# Mutating a minibinder against a Mycena polyketide cyclase/dehydrase

Target, a polyketide cyclase/dehydrase from Mycena (possibly a single domain): MSLSPPVESDWPIYLTTTVVINAPQKKVWDTLVDFSAYARSHTDSRKATLLDGSKKPLPGPNPPLAKGNYIGLDVHMPPSMDDSIKPRALTEVIMQVEPERQLVWGSARSAWLFGAQRWHTVTEIDAQTTKLEIIAVFSGLGPGLAKAWMRTTVTACVEGMAAALKRRCE

Starting design, a 79-residue minibinder: GSRAGLSKEERREMAIYDFVVFVMFVAALSRYRDLQIALANSGDLSEEEEEEAEEEAELTYEDIIDVFEDLVFVMENAN

Co-folded model of the target and the binder:
Amino acid sequence: MSLSPPVESDWPIYLTTTVVINAPQKKVWDTLVDFSAYARSHTDSRKATLLDGSKKPLPGPNPPLAKGNYIGLDVHMPPSMDDSIKPRALTEVIMQVEPERQLVWGSARSAWLFGAQRWHTVTEIDAQTTKLEIIAVFSGLGPGLAKAWMRTTVTACVEGMAAALKRRCE
Amino acid sequence: GSRAGLSKEERREMAIYDFVVFVMFVAALSRYRDLQIALANSGDLSEEEEEEAEEEAELTYEDIIDVFEDLVFVMENAN
């Protein structure tokens, strides 16, 4: 029951970035899902917390990453490392988890209002080199009201995340 | 929360998103009101239409709550 990747023609806003990371695929994946380390390096997602299906924090040192659960994100939009700026709190639903290959989360809001998906795909190039692709797509009233702002701001966020993951892996 | 440390352009861009939050809030409220009016006149709806409206109203209510939390953030950071 896996989701199909977004097709650009289906989305009013479709943004992508791809980076090559000089690290094995498993290391890139482990870094991507090490959410407790985000604040140290990530300019957009200042905190990421795994939540259960009732949006409550999952207990323990290695909480499960599972479809249908949630992830709480404290974000800076636009991206910034300045923690005197109060972050916006987002709660996203985890839509797909393929271990060591793909993580998808998206908006829990109705698609007519604010549809969103964020795809992270990790692909082995060779034993020491991995491709990371991040796709962000948006639809609905909210993103439509400010398409240019969404394109600019979200591009900065996804490029910042890709750069941060590359730095953490290398 | 202050917006200290932001450039003039960054502050303007944050205001754009704040406006989007406000419009989404109003739109979700308006849709919820329309759904409740339709449900109050449920004699005009098929059983399937009534069930769909009830499901959509529940989802729209959750949308209102989520967007309201964003709106509170906007109002708290306007100081």
């Amino acid at each position: 029951m896996s989701l199909s990747p977004p097709v650009e023609s289906d989305w009013p806003i479709y943004l992508t970035t791809t980076v090559v990371i000089n690290a094995p695929q498993k290391k890139v994946w482990d870094t991507l899902v090490d959410f407790s380390a985000y604040a140290r390096s990530h300019t957009d997602s200042r905190k990421a917390t795994l939540l259960d299906g009732s949006k409550k924090p999952l207990p323990g040192p290695n909480p499960p990453l599972a479809k249908g659960n949630y992830i709480g994100l404290d974000v800076h939009m636009p991206p910034s490392m300045d923690d005197s700026i109060k972050p916006r709190a987002l709660t996203e639903v985890i839509m797909q988890v393929e271990p060591e290959r793909q993580l998808v989360w998206g908006s829990a809001r109705s698609a007519w209002l604010f549809g969103a998906q964020r795809w992270h795909t990790v692909t082995e190039i060779d034993a020491q080199t991995t491709k990371l692709e991040i796709i962000a797509v948006f639809s609905g009233l909210g993103p439509g009201l400010a398409k240019a702002w969404m394109r600019t701001t979200v591009t900065a966020c996804v490029e910042g995340m890709a750069a941060a993951l590359k730095r953490r892996c290398e | 929360g202050s917006r200290a440390g932001l450039s003039k352009e960054e502050r303007r861009e944050m205001a754009i998103y704040d406006f989007v939050v406000f419009v989404m809030f109003v739109a979700a409220l308006s849709r919820y009101r329309d759904l409740q009016i339709a449900l109050a006149n449920s004699g005009d709806l098929s059983e399937e239409e009534e069930e769909e409206a009830e499901e959509e109203a529940e989802l729209t209510y959750e949308d209102i709550i989520d967007v309201f939390e964003d709106l509170v953030f906007v109002m708290e950071n306007a100081n």

The binder meets the target mainly through two helices. Helix 1 covers a largely hydrophobic surface that includes target W112, L113, F114, G142, L145 and W149. Helix 2 faces a more polar stretch containing target K86, R88, R109 and S110. All structures and binding changes here are computed predictions, and none has been measured.

## R33P/Q36L

The R33P/Q36L mutant, modelled with the target, is seemingly a much weaker binder and is dropped. Neither helix 1 position has a lasting target contact beforehand, and the mutant cannot be placed reliably. Proline lacks a backbone NH and may distort the helix, though its effect is not separated from that of Q36L.

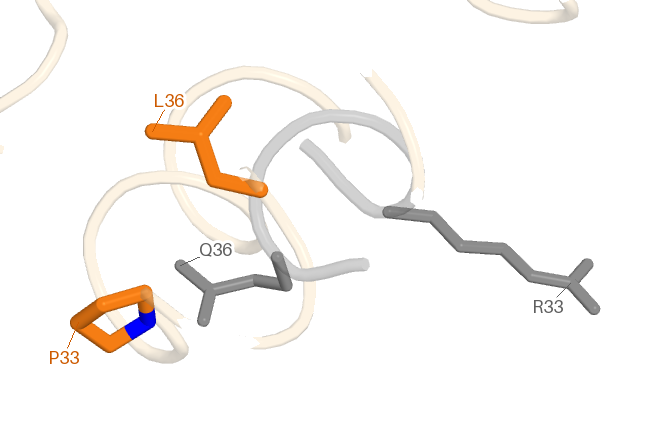
R33P/Q36L overlaid on the earlier pose, with no target residue near enough to draw; close-ups show old side chains in gray, new ones in orange and target residues in blue. Each close-up shows one of several predicted models, with close polar atoms joined by dashes; the discussion ignores those that don't recur across predictions.

## S2N/E76S

In silico, the affinity of S2N/E76S is on par with the starting design, which stays in place. In the binder's N-terminal loop, S2 grazes target S84 and I85, while N2 holds no contact. On helix 2, E76S gives up a salt bridge to target K86, which therefore appears dispensable.

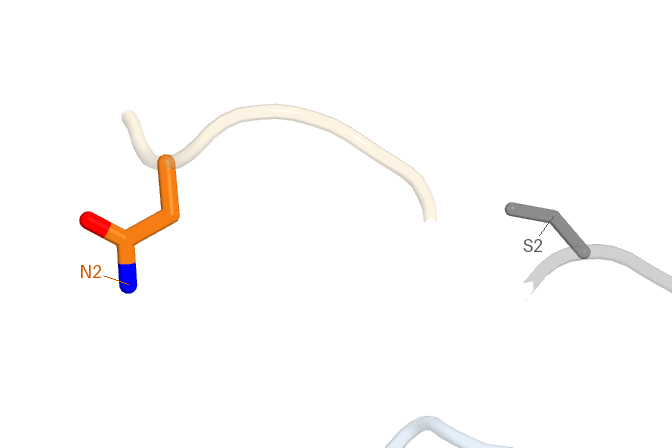
S2N, with the old binder overlaid on the new pose and no target residue in range.

## V20I/R31K

Mutant V20I/R31K, assessed against the target, shows essentially no change in predicted affinity and is not kept. On helix 1, the larger I20 retains the contact with target G142 and also reaches L145 and W149, without evident benefit. K31 lies against target W112 as R31 does, suggesting that either long, basic side chain suits this ring.

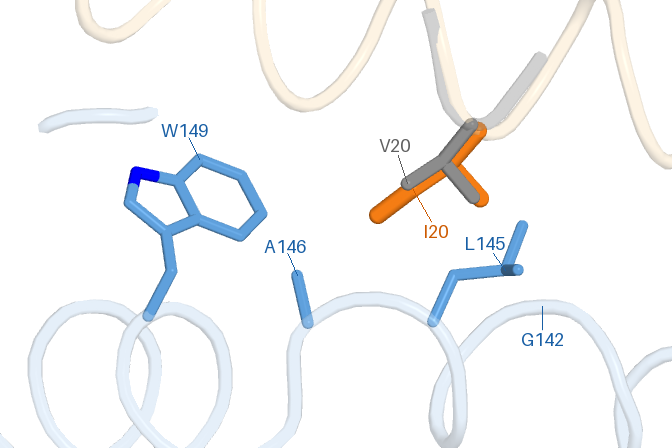
V20I beside target G142, L145, A146 and W149.

## R31A/D70M

Set against the best design so far, R31A/D70M has far inferior predicted binding and is dropped. No dependable pose emerges. Alanine is probably too short to cover target W112 as R31 does, and methionine lacks the charge that lets D70, on helix 2, pair with target R109. Either loss could be responsible.

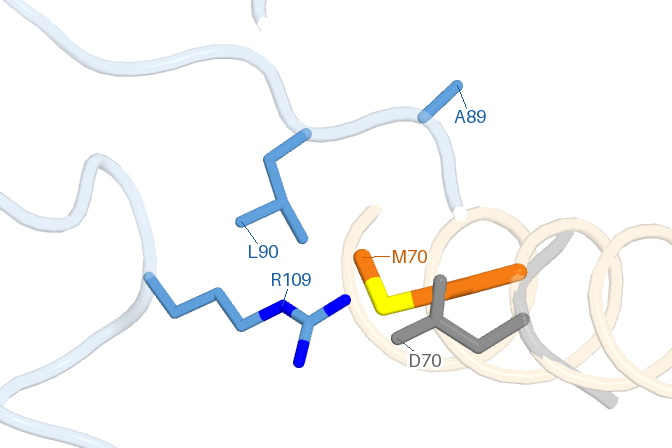
D70M overlaid on the earlier pose, near target A89, L90 and R109.

## E13M/D66S

The E13M/D66S mutant, modelled with the target, is seemingly a stronger binder and becomes the best design so far. On helix 1, M13 keeps the backbone hydrogen bond and side-chain contact that E13 makes with target W149, and adds target P78. A flexible, nonpolar side chain plausibly suits these two rings better than a carboxylate.

On helix 2, S66 retains the backbone hydrogen bond to target R109, adds another hydrogen bond and nestles against that arginine. Binder E10 also gains a hydrogen bond to target S80. Either mutation, or both, may account for the gain.

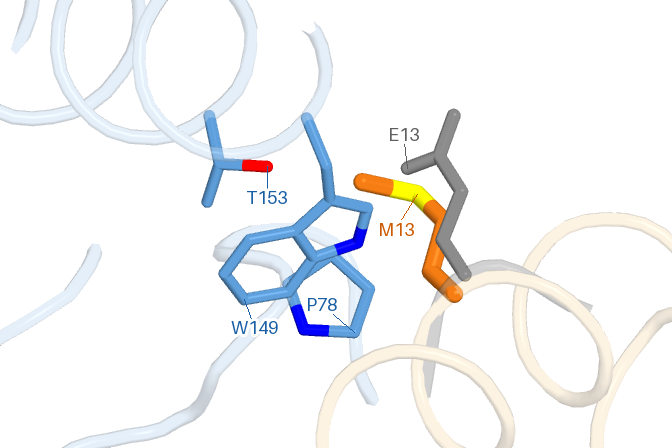
E13M with target P78, W149 and T153.

## D70Y/E76K

In silico, the affinity of D70Y/E76K falls far below the best design so far, which remains E13M/D66S. Y70 trades the salt bridge to target R109 for a hydrogen bond and packing with target R88. K76 loses the pairing with target K86, and binder Y17 loses touch with R88. Since E76S is tolerated, D70Y is the likelier cause, although a positive charge at 76 could also hurt.

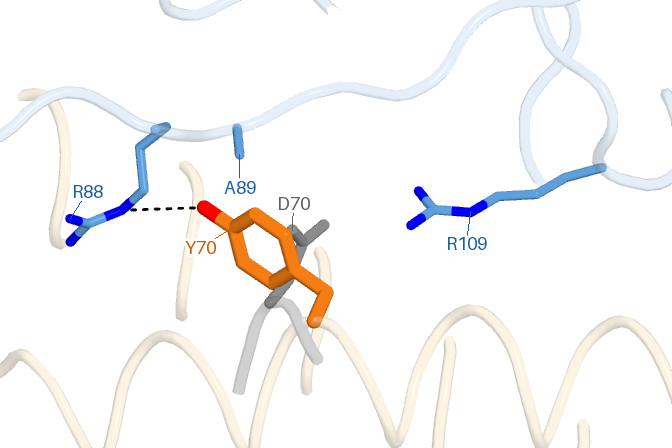
D70Y with target R88, A89 and R109.

## S66E/D70E

Mutant S66E/D70E shows a large loss in predicted affinity and is discarded. E66 forms a salt bridge with target K55 but abandons the hydrogen bonds to target R109. E70 keeps its charge, yet loses its R109 salt bridge and only brushes target R88 and A89. Binder V67 also parts from R109. This arginine seems to need side chains of the right length as well as suitable polarity.

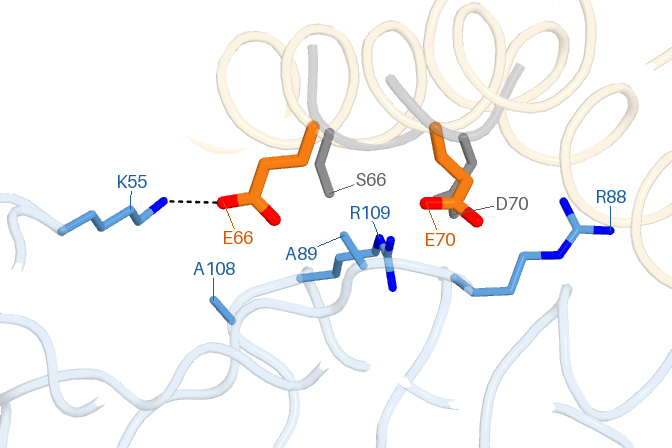
S66E/D70E among target K55, R88, A89, A108 and R109.

## R31S/D70S

Compared with the best design so far, R31S/D70S has far inferior predicted binding and is not kept. The model finds no convincing placement. Serine offers neither the reach of R31 across target W112 nor the charge of D70 for target R109. As with R31A/D70M, the two losses cannot be told apart.

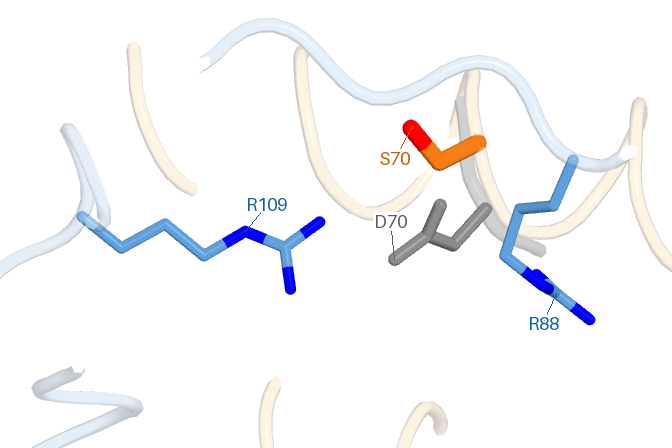
D70S overlaid on the earlier pose, beside target R88 and R109.

## D18E/A28R

The D18E/A28R mutant, modelled with the target, is seemingly a much weaker binder and is dropped. Its position on the target is uncertain. In the best design so far, these helix 1 residues make only glancing contacts, D18 with target R88 and A28 with target W112 and L113. A long, charged arginine may fit poorly in that hydrophobic corner, though D18E could contribute.

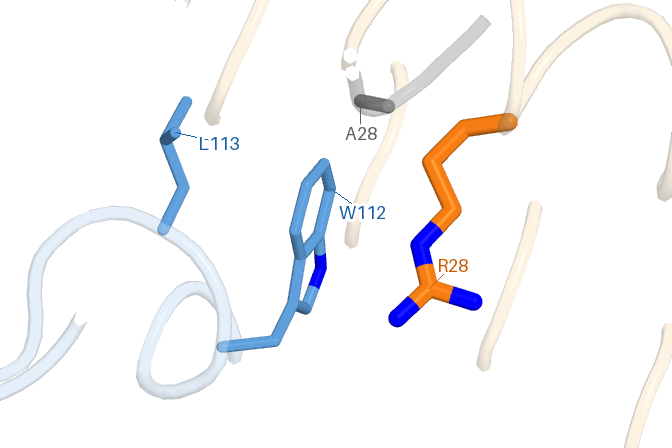
A28R next to target W112 and L113.

## V23L/M24K

In silico, the affinity of V23L/M24K declines sharply, so the best design so far stands. No reliable complex is obtained. In the middle of helix 1, V23 rests against target L145, and M24 against target L113, F114 and G142. Leucine preserves the nonpolar character, whereas lysine brings a charge into a greasy patch, making M24K the more likely cause.

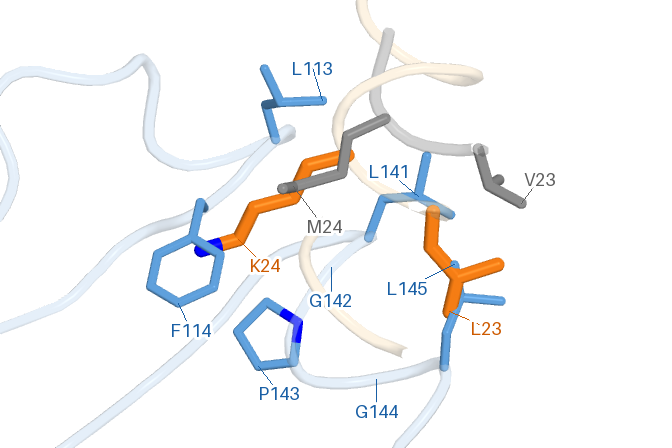
V23L/M24K overlaid on the earlier pose, with target L113, F114 and L141 through L145.

## M14W/V67E

Mutant M14W/V67E shows a large loss in predicted affinity and is set aside. On helix 1, the bulkier W14 touches target M77 where M14 touches M81. On helix 2, E67 replaces valine's nonpolar contact with target R109 by a salt bridge, while binder D63 loses its packing against target S110. The new ion pair evidently does not offset the other changes.

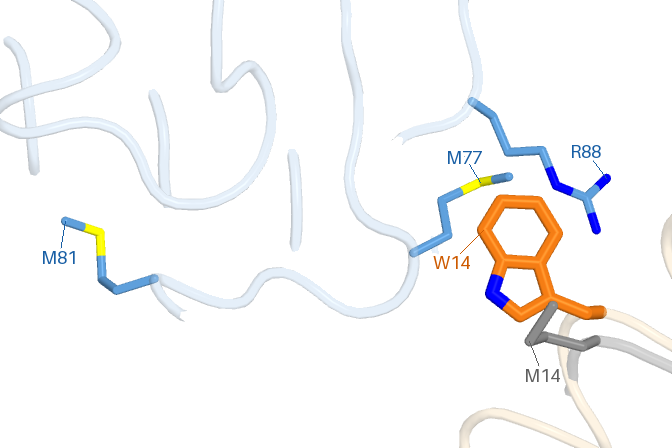
M14W with target M77, M81 and R88.

## A27D/V74E

Set against the best design so far, A27D/V74E has inferior predicted binding and is dropped. On helix 1, A27 sits against target W112, whereas D27 contacts target L141, leaving a carboxylate in nonpolar surroundings. On helix 2, V74E turns a faint contact with target R88 into a salt bridge. The cost of shielding D27 from water may outweigh it.

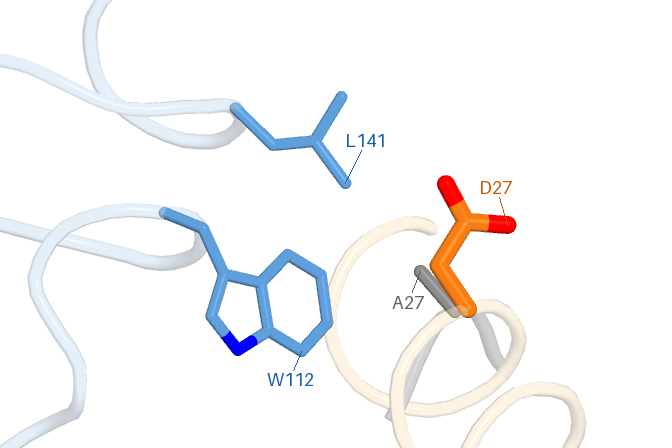
A27D near target W112 and L141.

## I16R/Y17F

The I16R/Y17F mutant, modelled with the target, is seemingly a weaker binder and is not kept. On helix 1, R16 still lies against target W149, as I16 does. F17 retains tyrosine's contacts with target R88 and W149 and adds M77. However, binder M13 loses its backbone hydrogen bond to W149, so the fit around that tryptophan may be disturbed.

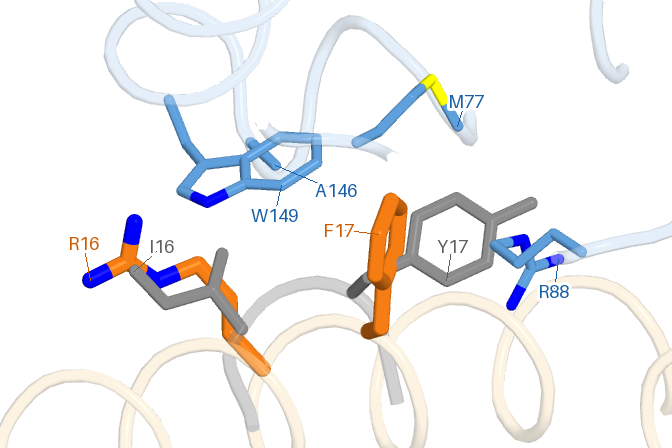
I16R/Y17F with target M77, R88, A146 and W149.

## Y17H/A28P

In silico, the affinity of Y17H/A28P drops far below the best design so far, which is retained. The smaller, more polar H17 holds neither target R88 nor W149, and binder M13 slips away from target P78. P28 does contact target L113, but proline probably strains helix 1. Both mutations are plausible liabilities.

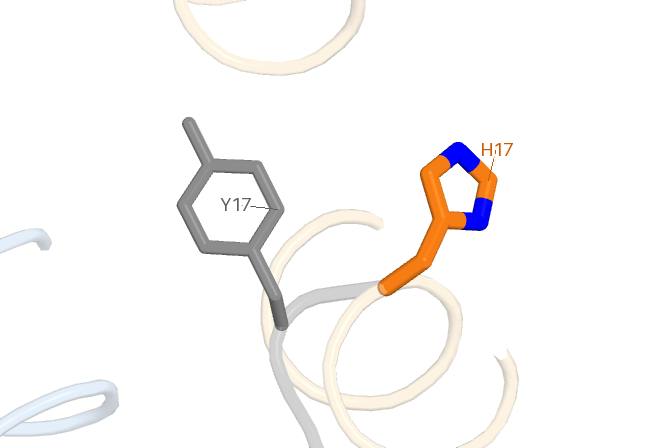
Y17H, with the old binder overlaid on the new pose and no target residue in range.

## L6M/A28H

Mutant L6M/A28H shows a large loss in predicted affinity and is discarded. It yields no trustworthy pose. Beforehand, L6 in the binder's loop touches target M81 and I85, and methionine is a fairly mild replacement. All three substitutions of A28 fare badly, hinting that alanine fits best beside target W112 and L113, though none is tested alone.

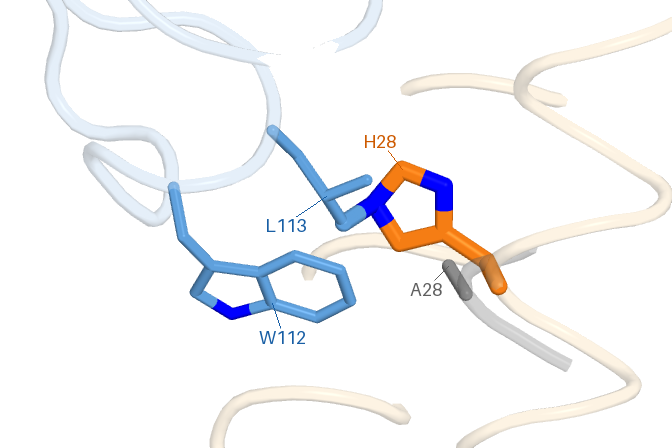
A28H next to target W112 and L113.

## Y17F/F73W

Set against the best design so far, Y17F/F73W has superior predicted binding and replaces it. F17 again adds target M77 to its contacts with R88 and W149. On helix 2, W73 stays against target P87 and R88, and exchanges phenylalanine's packing with target K86 for a hydrogen bond to its backbone, presumably through the indole NH. Binder L6 shifts from target M81 to P78.

Y17F makes the same contacts in the predicted weaker I16R/Y17F mutant. This suggests that I16R hurts there, F73W helps here, or both; the effect of Y17F alone is unknown.

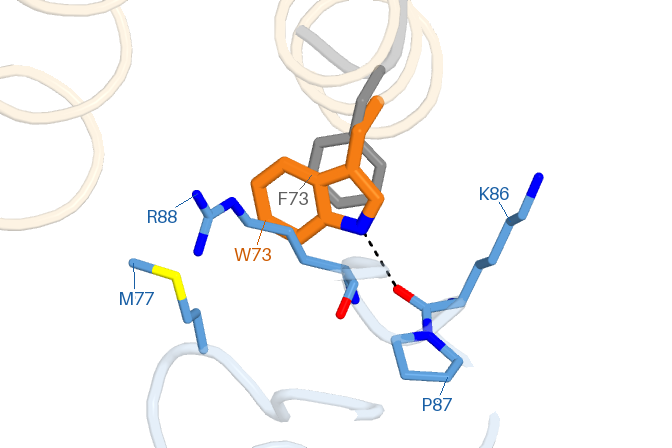
F73W with target M77, K86, P87 and R88.

## The final design

The best design overall carries E13M/Y17F/D66S/F73W. It is predicted to bind far better than the starting design, with a confidently modelled interface.

Final sequence: GSRAGLSKEERRMMAIFDFVVFVMFVAALSRYRDLQIALANSGDLSEEEEEEAEEEAELTYEDIISVFEDLVWVMENAN

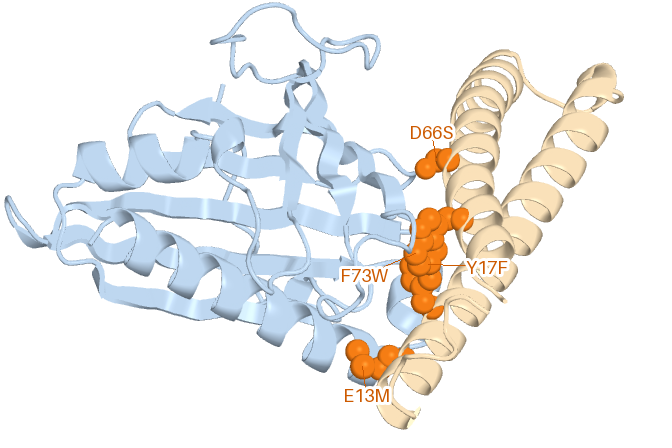
The whole final complex, with the target in pale blue, the binder in pale orange and the side chains that differ from the start as orange spheres.

## What this target wants

Along binder helix 1, the predictions favor a mostly nonpolar face. M13, I16 and an aromatic residue at 17 surround target W149, while V20, V23 and M24 cover target G142, L145, L113 and F114. Near target W112, they favor alanine at 27 and 28 and a long arginine or lysine at 31.

Along helix 2, they favor close-fitting polar contacts. D63 hydrogen-bonds to target S110, S66 and the nonpolar V67 hold target R109, and D70 pairs with both R109 and R88. W73 supplies a broad ring and a hydrogen bond to the backbone of target K86. Binder position 76 tolerates serine.

The predictions argue against proline in helix 1, new charges at 16, 24 or 27, histidine at 17, bulk at 28 and any of the tested replacements for D70. Mutants with new salt bridges at 66, 67 or 74 also fare worse, so an extra ion pair is no guarantee of improvement. Because every mutant changes two positions, these single-position preferences remain inferences.